Interviewer: The target is the GntR C-terminal domain-containing protein from Bacillus sp. AFS040349.

Target sequence: MGMERIKKHGIDTELLEEMQNILKQMKEVKDVYSYTQLNHSFHMCLINMSKSETVKNMYLRLGWPLLRIQSVSFAKEGNIEKSINEHQLIINLLNEQKLDELSDLIVKHNEDVIVSVQKVLRS

Starting binder: SKKSKEEKALDKLEELLQKVLSALEEDDDGDNLTELISKLVKEMHSVLIEFIKDDDDDDDDSEEGASLKKVALAAFLGEMFDELANLIEERS

Backbone model:
């Protein structure tokens, strides 16, 4: 059994291991370009774990525009550190099999950001 | 050829993203960039709501599969929301 696919509550442990290795590399790289490429790979693992062709197609179609926007953001002081902490939280909750908690946290965060953006646009 | 609802949404998102990138590259005025980002955020939010509602596209036989789809989509779009919000704050 050189390779084993162990699934716990729908979580592919080989993909989770790969995500952990990517996060380790994200903590070590110094340049924004390498970080952005690793960030893309991290999300790709999560998308593959979900087995959603719809989400995968969306991510593949939007890839280049997203990388360029992310490169601008990651160049700002502190944003890479914040991103690392957020990715670590995702891995921690996946390891603890707290999918509902993880989902709720991310969705709530997104709705808060959307409200914040709408508020700025109205002013 | 015939396009699905998802493909039409992706075409629109991709078009808006390209317009945002062009505006950033041309150092366009803040009002035009802000308007494009507003449209993009609105479309991304619409996509998030629509794709989360469509739980039947995947292996919905398990509760974990539906949650992972939601996590994957929300995490991906969430980073985009954060970065677009930062762009607007810098120009306001």
């Amino acid at each position: 059994m050189g390779m084993e696919r162990i699934k716990k509550h729908g979580i592919d442990t080989e993909l989770l291991e790969e995500m952990q290795n990517i996060l380790k590399q994200m903590k070590e790289v110094k340049d924004v370009y390498s970080y952005t490429q690793l960030n893309h790979s991290f999300h790709m693992c999560l998308i593959n774990m979900s087995k959603s062709e719809t989400v995968k197609n969306m991510y593949l179609r939007l890839g280049w525009p997203l990388l360029r926007i992310q490169s601008v953001s990651f160049a700002k002081e502190g944003n890479i550190e914040k991103s690392i902490n957020e990715h670590q939280l995702i891995i921690n909750l996946l390891n603890e099999q707290k999918l509902d908690e993880l989902s709720d946290l991310i969705v709530k965060h997104n709705e808060d950001v959307i409200v914040s953006v709408q508020k700025v646009l109205r002013s | 050829s015939k396009k699905s609802k998802e493909e039409k949404a992706l075409d629109k998102l991709e078009e808006l993203l390209q317009k945002v990138l062009s505006a950033l590259e041309e150092d366009d005025d803040g009002d035009n960039l802000t308007e494009l980002i507003s449209k993009l955020v609105k479309e991304m939010h619409s996509v998030l709501i629509e794709f989360i509602k469509d739980d039947d596209d995947d292996d919905d036989d398990s509760e974990e599969g539906a949650s992972l789809k939601k996590v994957a989509l929300a995490a991906f779009l969430g980073e985009m929301f954060d970065e677009l919000a930062n762009l607007i704050e810098e120009r306001s």

Designer: Every structure and effect discussed here is computed, not measured.

Interviewer: How does the binder fare with F51M, A75G and E79M?

Designer: They bring a predicted loss. In the binder's third helix, Met79 trades glutamate's hydrogen bonds to target Asn39, His43 and Gln70 for packing against His43, His87 and Ile90. Binder Gly75 makes little contact, while Met51 adds target Val55. The missing bonds may matter, but no swap is isolated.

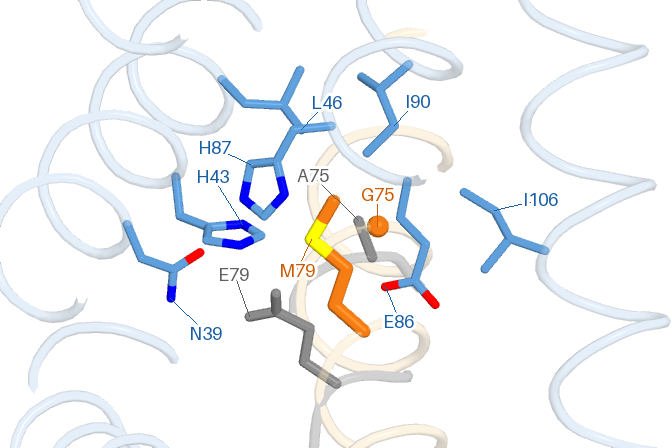
E79M and A75G near target Asn39, His43 and His87, with old side chains gray, new ones orange and target residues blue. Dashes in these pictures mark polar contacts in a single prediction; only those that persist from model to model count as bonds in the text.

Interviewer: What about H45W, in the second helix?

Designer: The prediction is essentially unchanged. Tryptophan keeps histidine's contact with target Ile114 and adds Asn110 and Glu111, to no evident benefit. The starting binder remains the parent sequence, on which candidates are built.

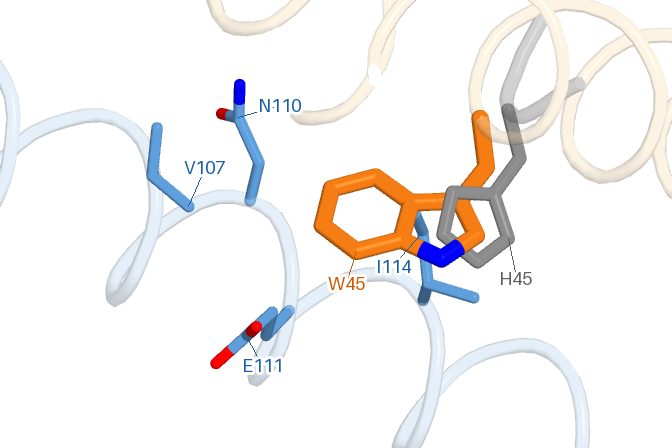
H45W beside target Asn110, Glu111 and Ile114.

Interviewer: And L73K, in the third helix?

Designer: That is a predicted loss. Leucine touches target Val55 and Met58, whereas lysine keeps only Val55. A charge probably suits this nonpolar patch poorly.

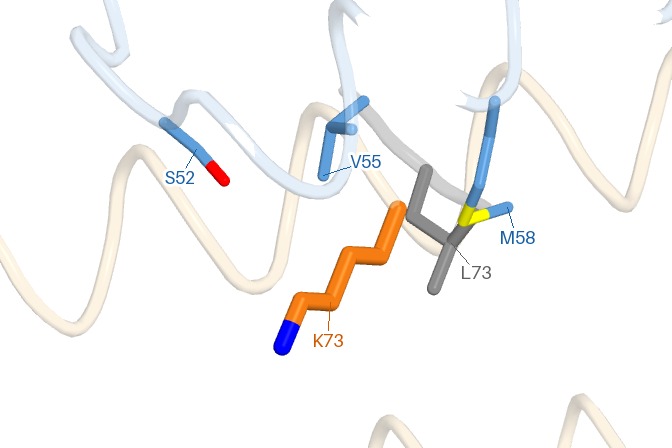
L73K with target Ser52, Val55 and Met58.

Interviewer: What does V71T do in the same helix?

Designer: It gives a predicted gain and enters the parent sequence. Threonine resembles valine in shape but carries a hydroxyl. It stays against target Leu46 and Leu102, drops Ser103 and shows no new hydrogen bond to the target, so the contacts leave the gain unexplained.

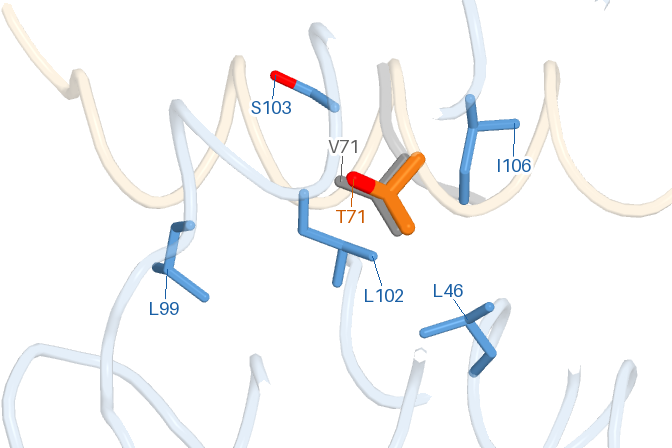
V71T among target Leu46, Leu102 and Ser103.

Interviewer: And S67I, one turn earlier?

Designer: A loss is predicted. Both side chains touch target Leu99, but isoleucine lacks the hydroxyl that bonds serine to target Asp100, which may be the cost.

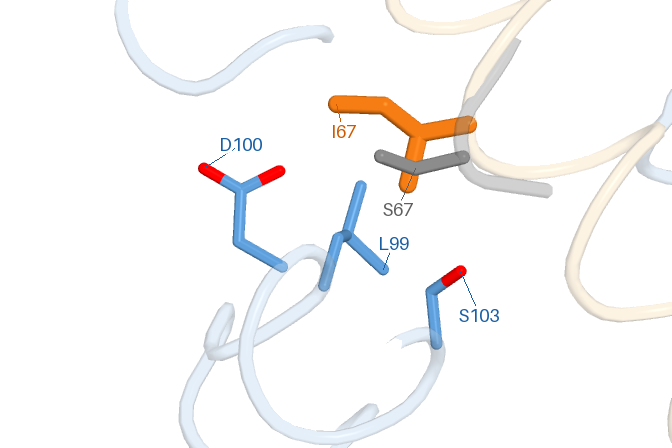
S67I beside target Leu99 and Asp100.

Interviewer: How do F51Y, E64D and E79D do together?

Designer: This candidate shows a predicted loss. Binder Tyr51 gains a hydrogen bond to target Ser52 but leaves Met58, and binder Asp64 gains one to target His9. The shorter Asp79 keeps glutamate's bonding partners but lies near target Glu86. Repulsion there is plausible, though any of the swaps could contribute.

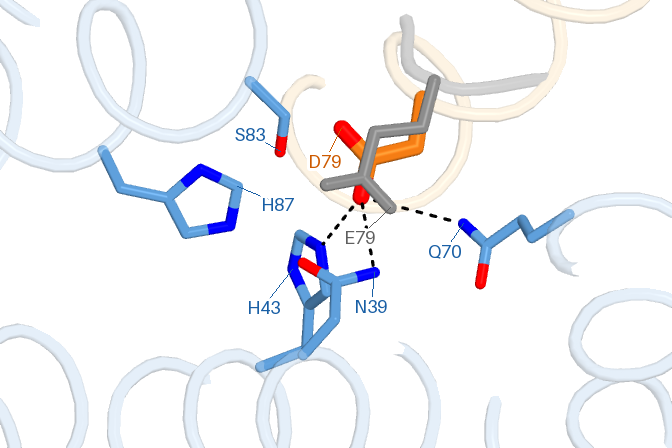
E79D with target Asn39, His43 and Gln70.

Interviewer: What about E79Q alone?

Designer: It comes out as a predicted loss. Glutamine still bonds to target Asn39, His43 and Gln70, so those contacts don't explain it. Because it is similar in size but neutral, I infer that glutamate's charge matters.

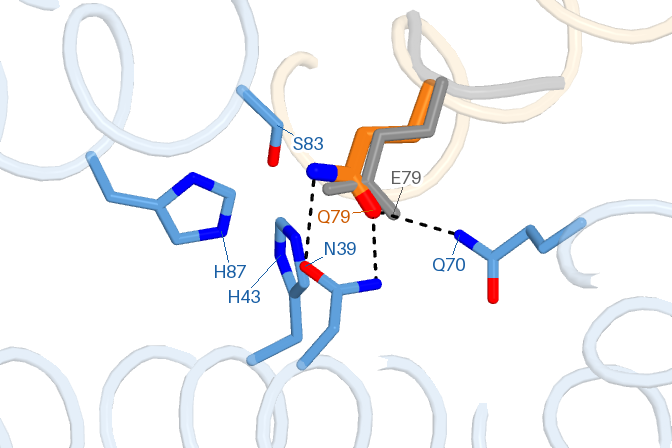
E79Q near target Asn39, His43 and Gln70.

Interviewer: And E79L?

Designer: Leucine also brings a predicted loss. It gives up the hydrogen bonds and lies against target Phe42, Glu86, His87 and Ile90. Taken together, the variants suggest this polar site prefers both glutamate's charge and its reach.

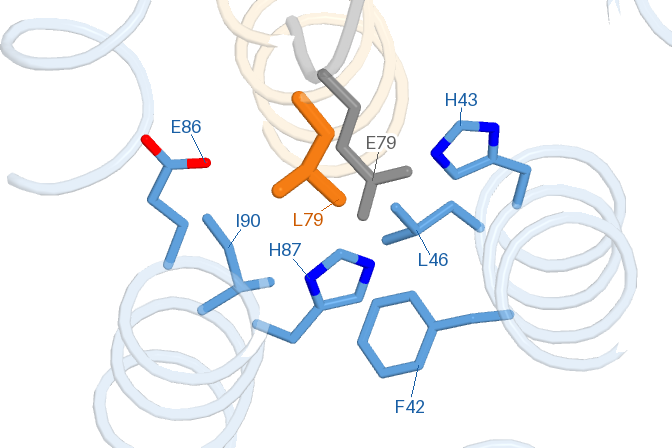
E79L, with the old binder overlaid on the new pose, near target Phe42, Glu86, His87 and Ile90.

Interviewer: What happens with L68V, early in the third helix?

Designer: The predicted loss is large. Valine retains leucine's contacts with target Met49, Ser50 and Leu99 and adds Gly10, but nearby binder Thr71 loses target Leu46. Shorter and branched next to the backbone, valine may fill this site less well, and it generally favors helices less.

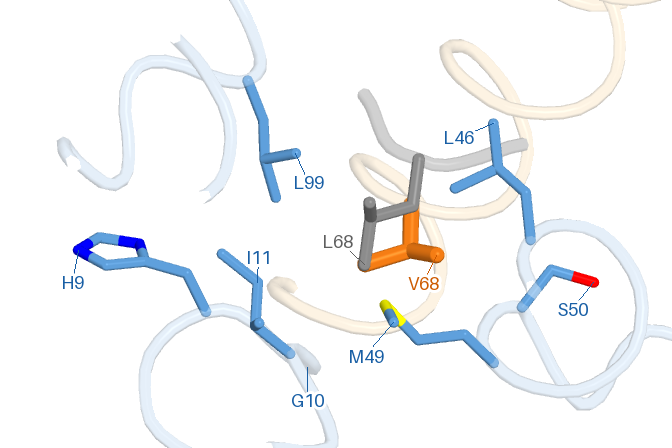
L68V among target Gly10, Met49, Ser50 and Leu99.

Interviewer: What of H45K, S67N and M80I?

Designer: Together they produce a predicted loss. Binder Lys45 lacks the hydrogen bond to target Glu111 that histidine makes in the current parent sequence. Binder Asn67 still bonds to target Asp100 but leaves Leu99, while Ile80 preserves the contact with target Leu66. Their effects can't be separated.

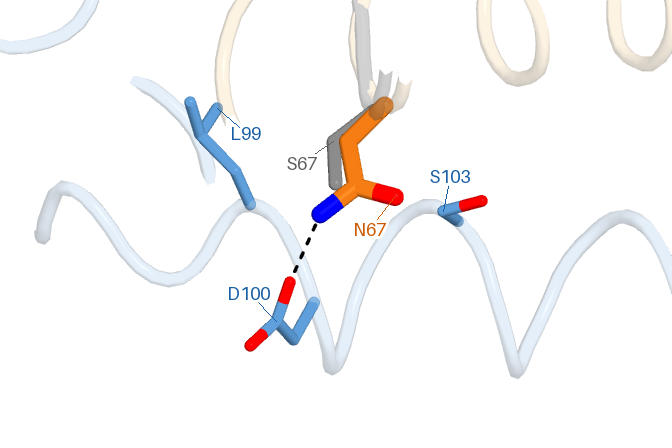
S67N with target Leu99, Asp100 and Ser103.

Interviewer: And L17M, A74S and A75L?

Designer: They cause a large predicted loss. In the binder's first helix, Met17 exchanges target Ile69 for Leu62 and Leu66. Binder Ser74 keeps the backbone hydrogen bond to target Asn110. Where binder Ala75 only grazes the target, leucine meets its Phe42, His43, Leu46 and Ile90. That bulk might crowd the helix, though the combination leaves this uncertain.

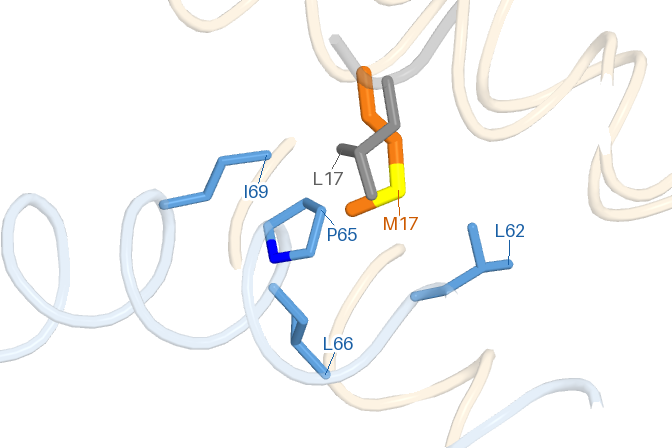
L17M near target Leu62, Pro65, Leu66 and Ile69.

Interviewer: How about L10V, T34K and F81L?

Designer: A gain is predicted, and all three, one per helix, join the parent sequence. Val10 keeps target Met58 and adds Arg61. Lys34 rests against target Leu121, which the shorter threonine hardly reaches. Leu81 holds target Asn110 and Ile114 but gives up phenylalanine's contact with Val113. The overall fit may improve, but no single swap can take the credit.

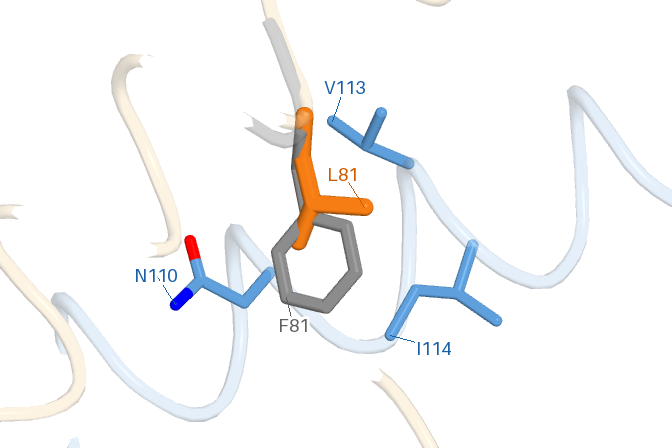
F81L beside target Asn110, Val113 and Ile114.

Interviewer: What do F76E, D82G and I88M do in the third helix?

Designer: The result is a large predicted loss. Binder Glu76 bonds to target His43 but loses phenylalanine's contact with Met58 and brings a charge beside Ile47. Binder Gly82 removes a like charge near target Glu86, but also a hydrogen bond to His109. Met88 keeps target Val120 and Leu121. Charge in a nonpolar patch and glycine's flexibility are both possible causes.

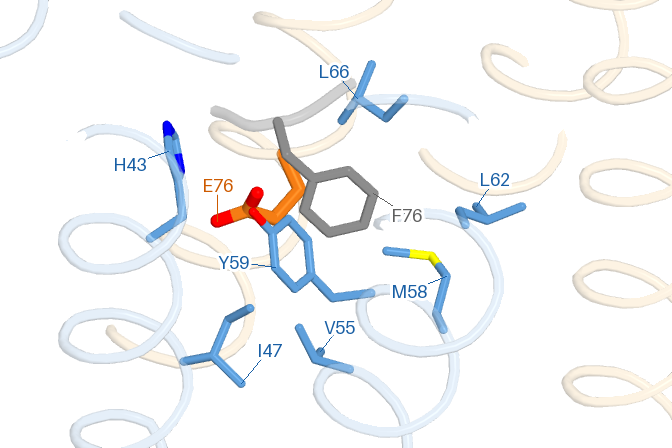
F76E among target His43, Ile47, Met58 and Tyr59.

Interviewer: And L68Q?

Designer: It leads to a predicted loss. Glutamine keeps leucine's neighbors and adds a hydrogen bond to the backbone of target Gly10. That apparently doesn't repay placing a polar amide by target Met49 and Leu99.

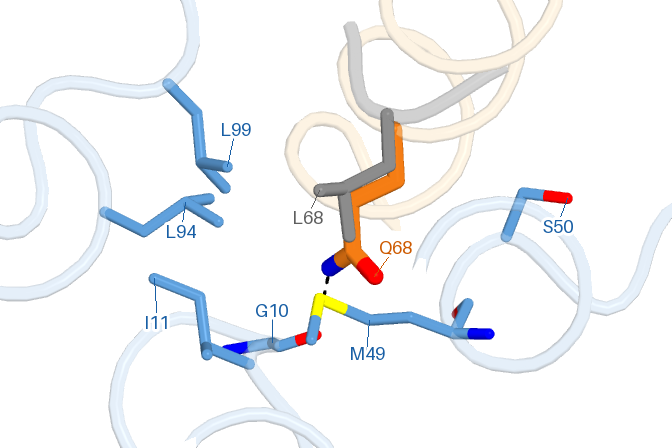
L68Q with target Gly10, Met49 and Leu99.

Interviewer: What about K69H, next door?

Designer: It makes no appreciable difference to the prediction. Histidine touches target Ser52, as lysine does, and adds a hydrogen bond to it. The parent sequence keeps lysine.

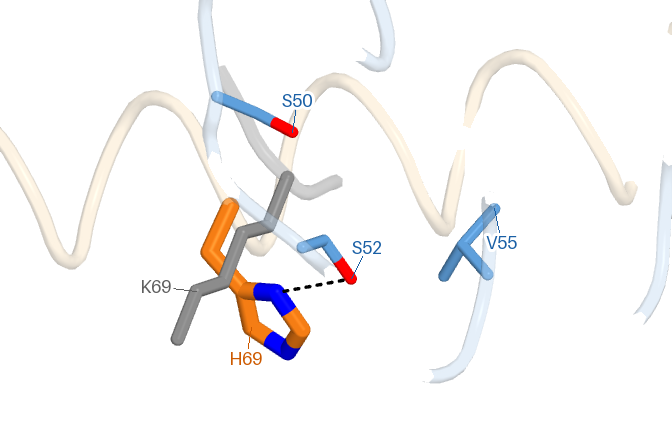
K69H near target Ser50, Ser52 and Val55.

Interviewer: How does S67T fare?

Designer: Threonine gives a predicted loss. It stays against target Leu99 but, despite its hydroxyl, loses the bond to Asp100. Of the residues seen here, only serine makes both contacts, perhaps because it is small and unbranched.

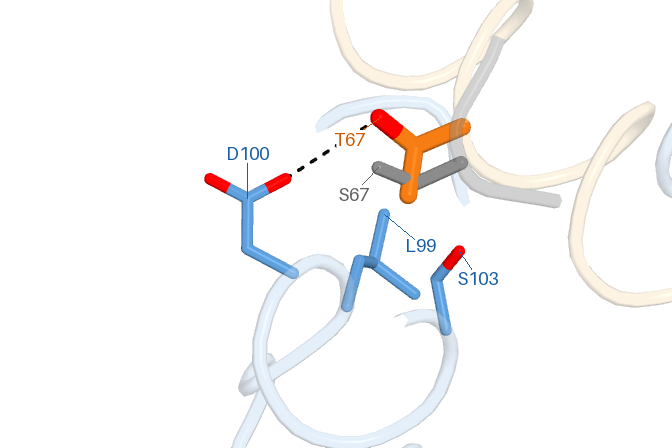
S67T beside target Leu99 and Asp100.

Interviewer: And L13D, in the first helix?

Designer: A large loss is predicted. Aspartate makes more contact with target Leu62 than leucine's light brush, but sets a charge against a nonpolar side chain. It might also disturb the binder's own folding, which these contacts can't establish.

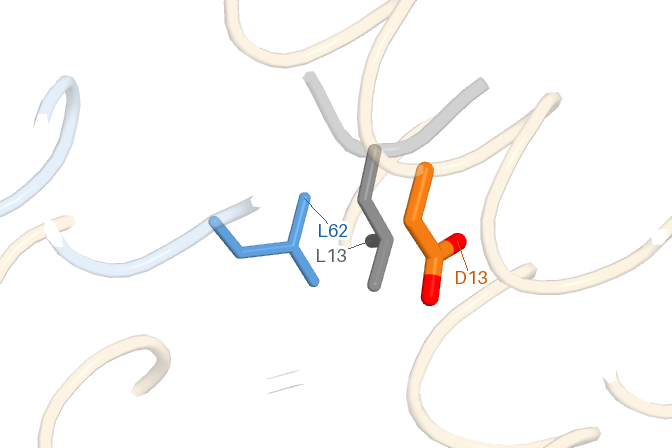
L13D next to target Leu62.

Interviewer: What does L68K do?

Designer: This swap is a predicted loss. Lysine retains target Met49, Ser50 and Leu99 and bonds to the Gly10 backbone. Like glutamine, it costs less than valine, suggesting that length or shape matters here alongside nonpolar character.

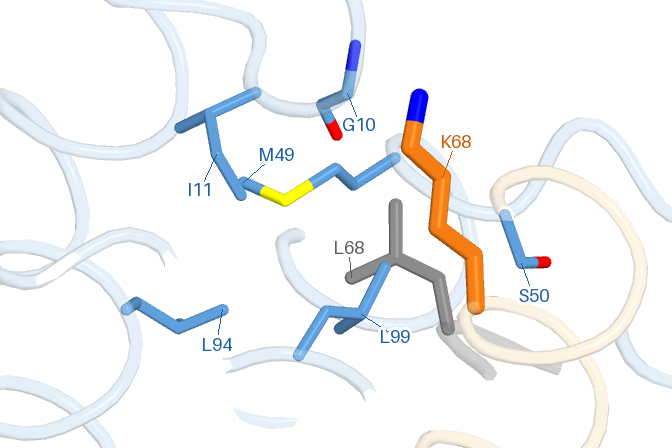
L68K among target Gly10, Met49, Ser50 and Leu99.

Interviewer: And E14D, E64D and L73V?

Designer: They add up to a predicted loss. All three side chains shorten, yet Asp14 keeps the salt bridge to target Arg61 and adds Leu62, Asp64 keeps target His9 and Leu99, and Val73 adds target Met58 to Val55. These contacts offer no clear explanation.

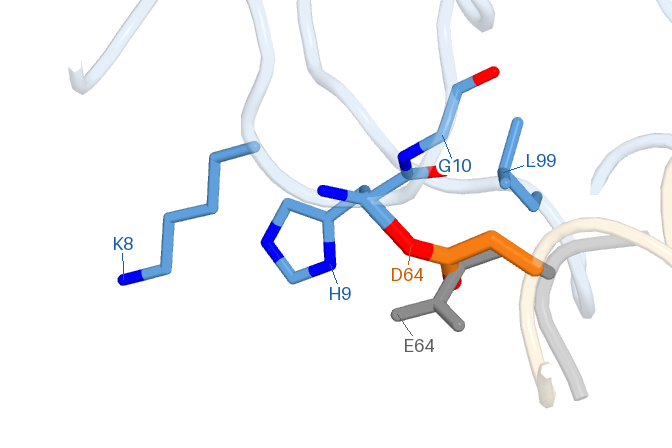
E64D near target His9 and Leu99.

Interviewer: Which candidate is best overall?

Designer: The one carrying V71T with L10V, T34K and F81L. It shows a large predicted gain over the start, and its interface is modelled with confidence.

Final binder: SKKSKEEKAVDKLEELLQKVLSALEEDDDGDNLKELISKLVKEMHSVLIEFIKDDDDDDDDSEEGASLKKTALAAFLGEMLDELANLIEERS

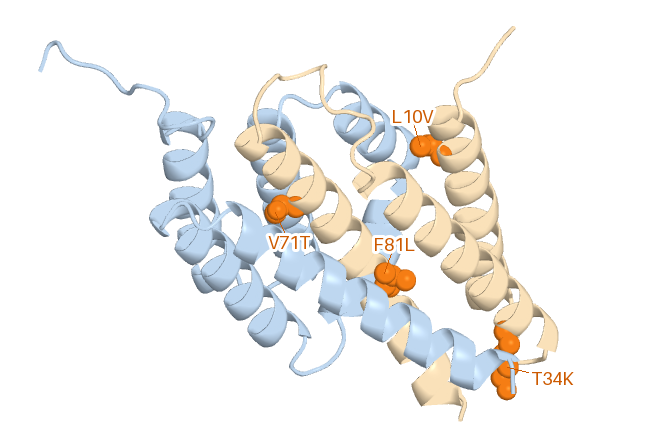
The final complex, with the target pale blue, the binder pale orange and side chains that differ from the start as orange spheres.

Interviewer: So what does this target want from a binder?

Designer: The predictions favor a closely fitted third helix. Single swaps support leucine at binder position 68 against target Met49 and Leu99, glutamate at 79 bonding to target Asn39, His43 and Gln70, and serine at 67 bonding to target Asp100. They also favor threonine over valine at 71, by target Leu46 and Leu102, and leucine over lysine at 73, by target Val55.

Combined swaps suggest, less firmly, keeping binder Ala75 small and Phe76 nonpolar, and using Val10, Lys34 and Leu81 as a set. In the modelled first helix, binder Leu17 and Leu21 cover target Pro65 and Ile69, while acidic side chains pair with target Arg61 and Arg68.

The predictions disfavor aspartate at binder position 13, lysine at 68 or 73, branching next to the backbone at 67 or 68, and removing the charge at 79. They also caution against trading a well-fitting nonpolar side chain for an extra hydrogen bond.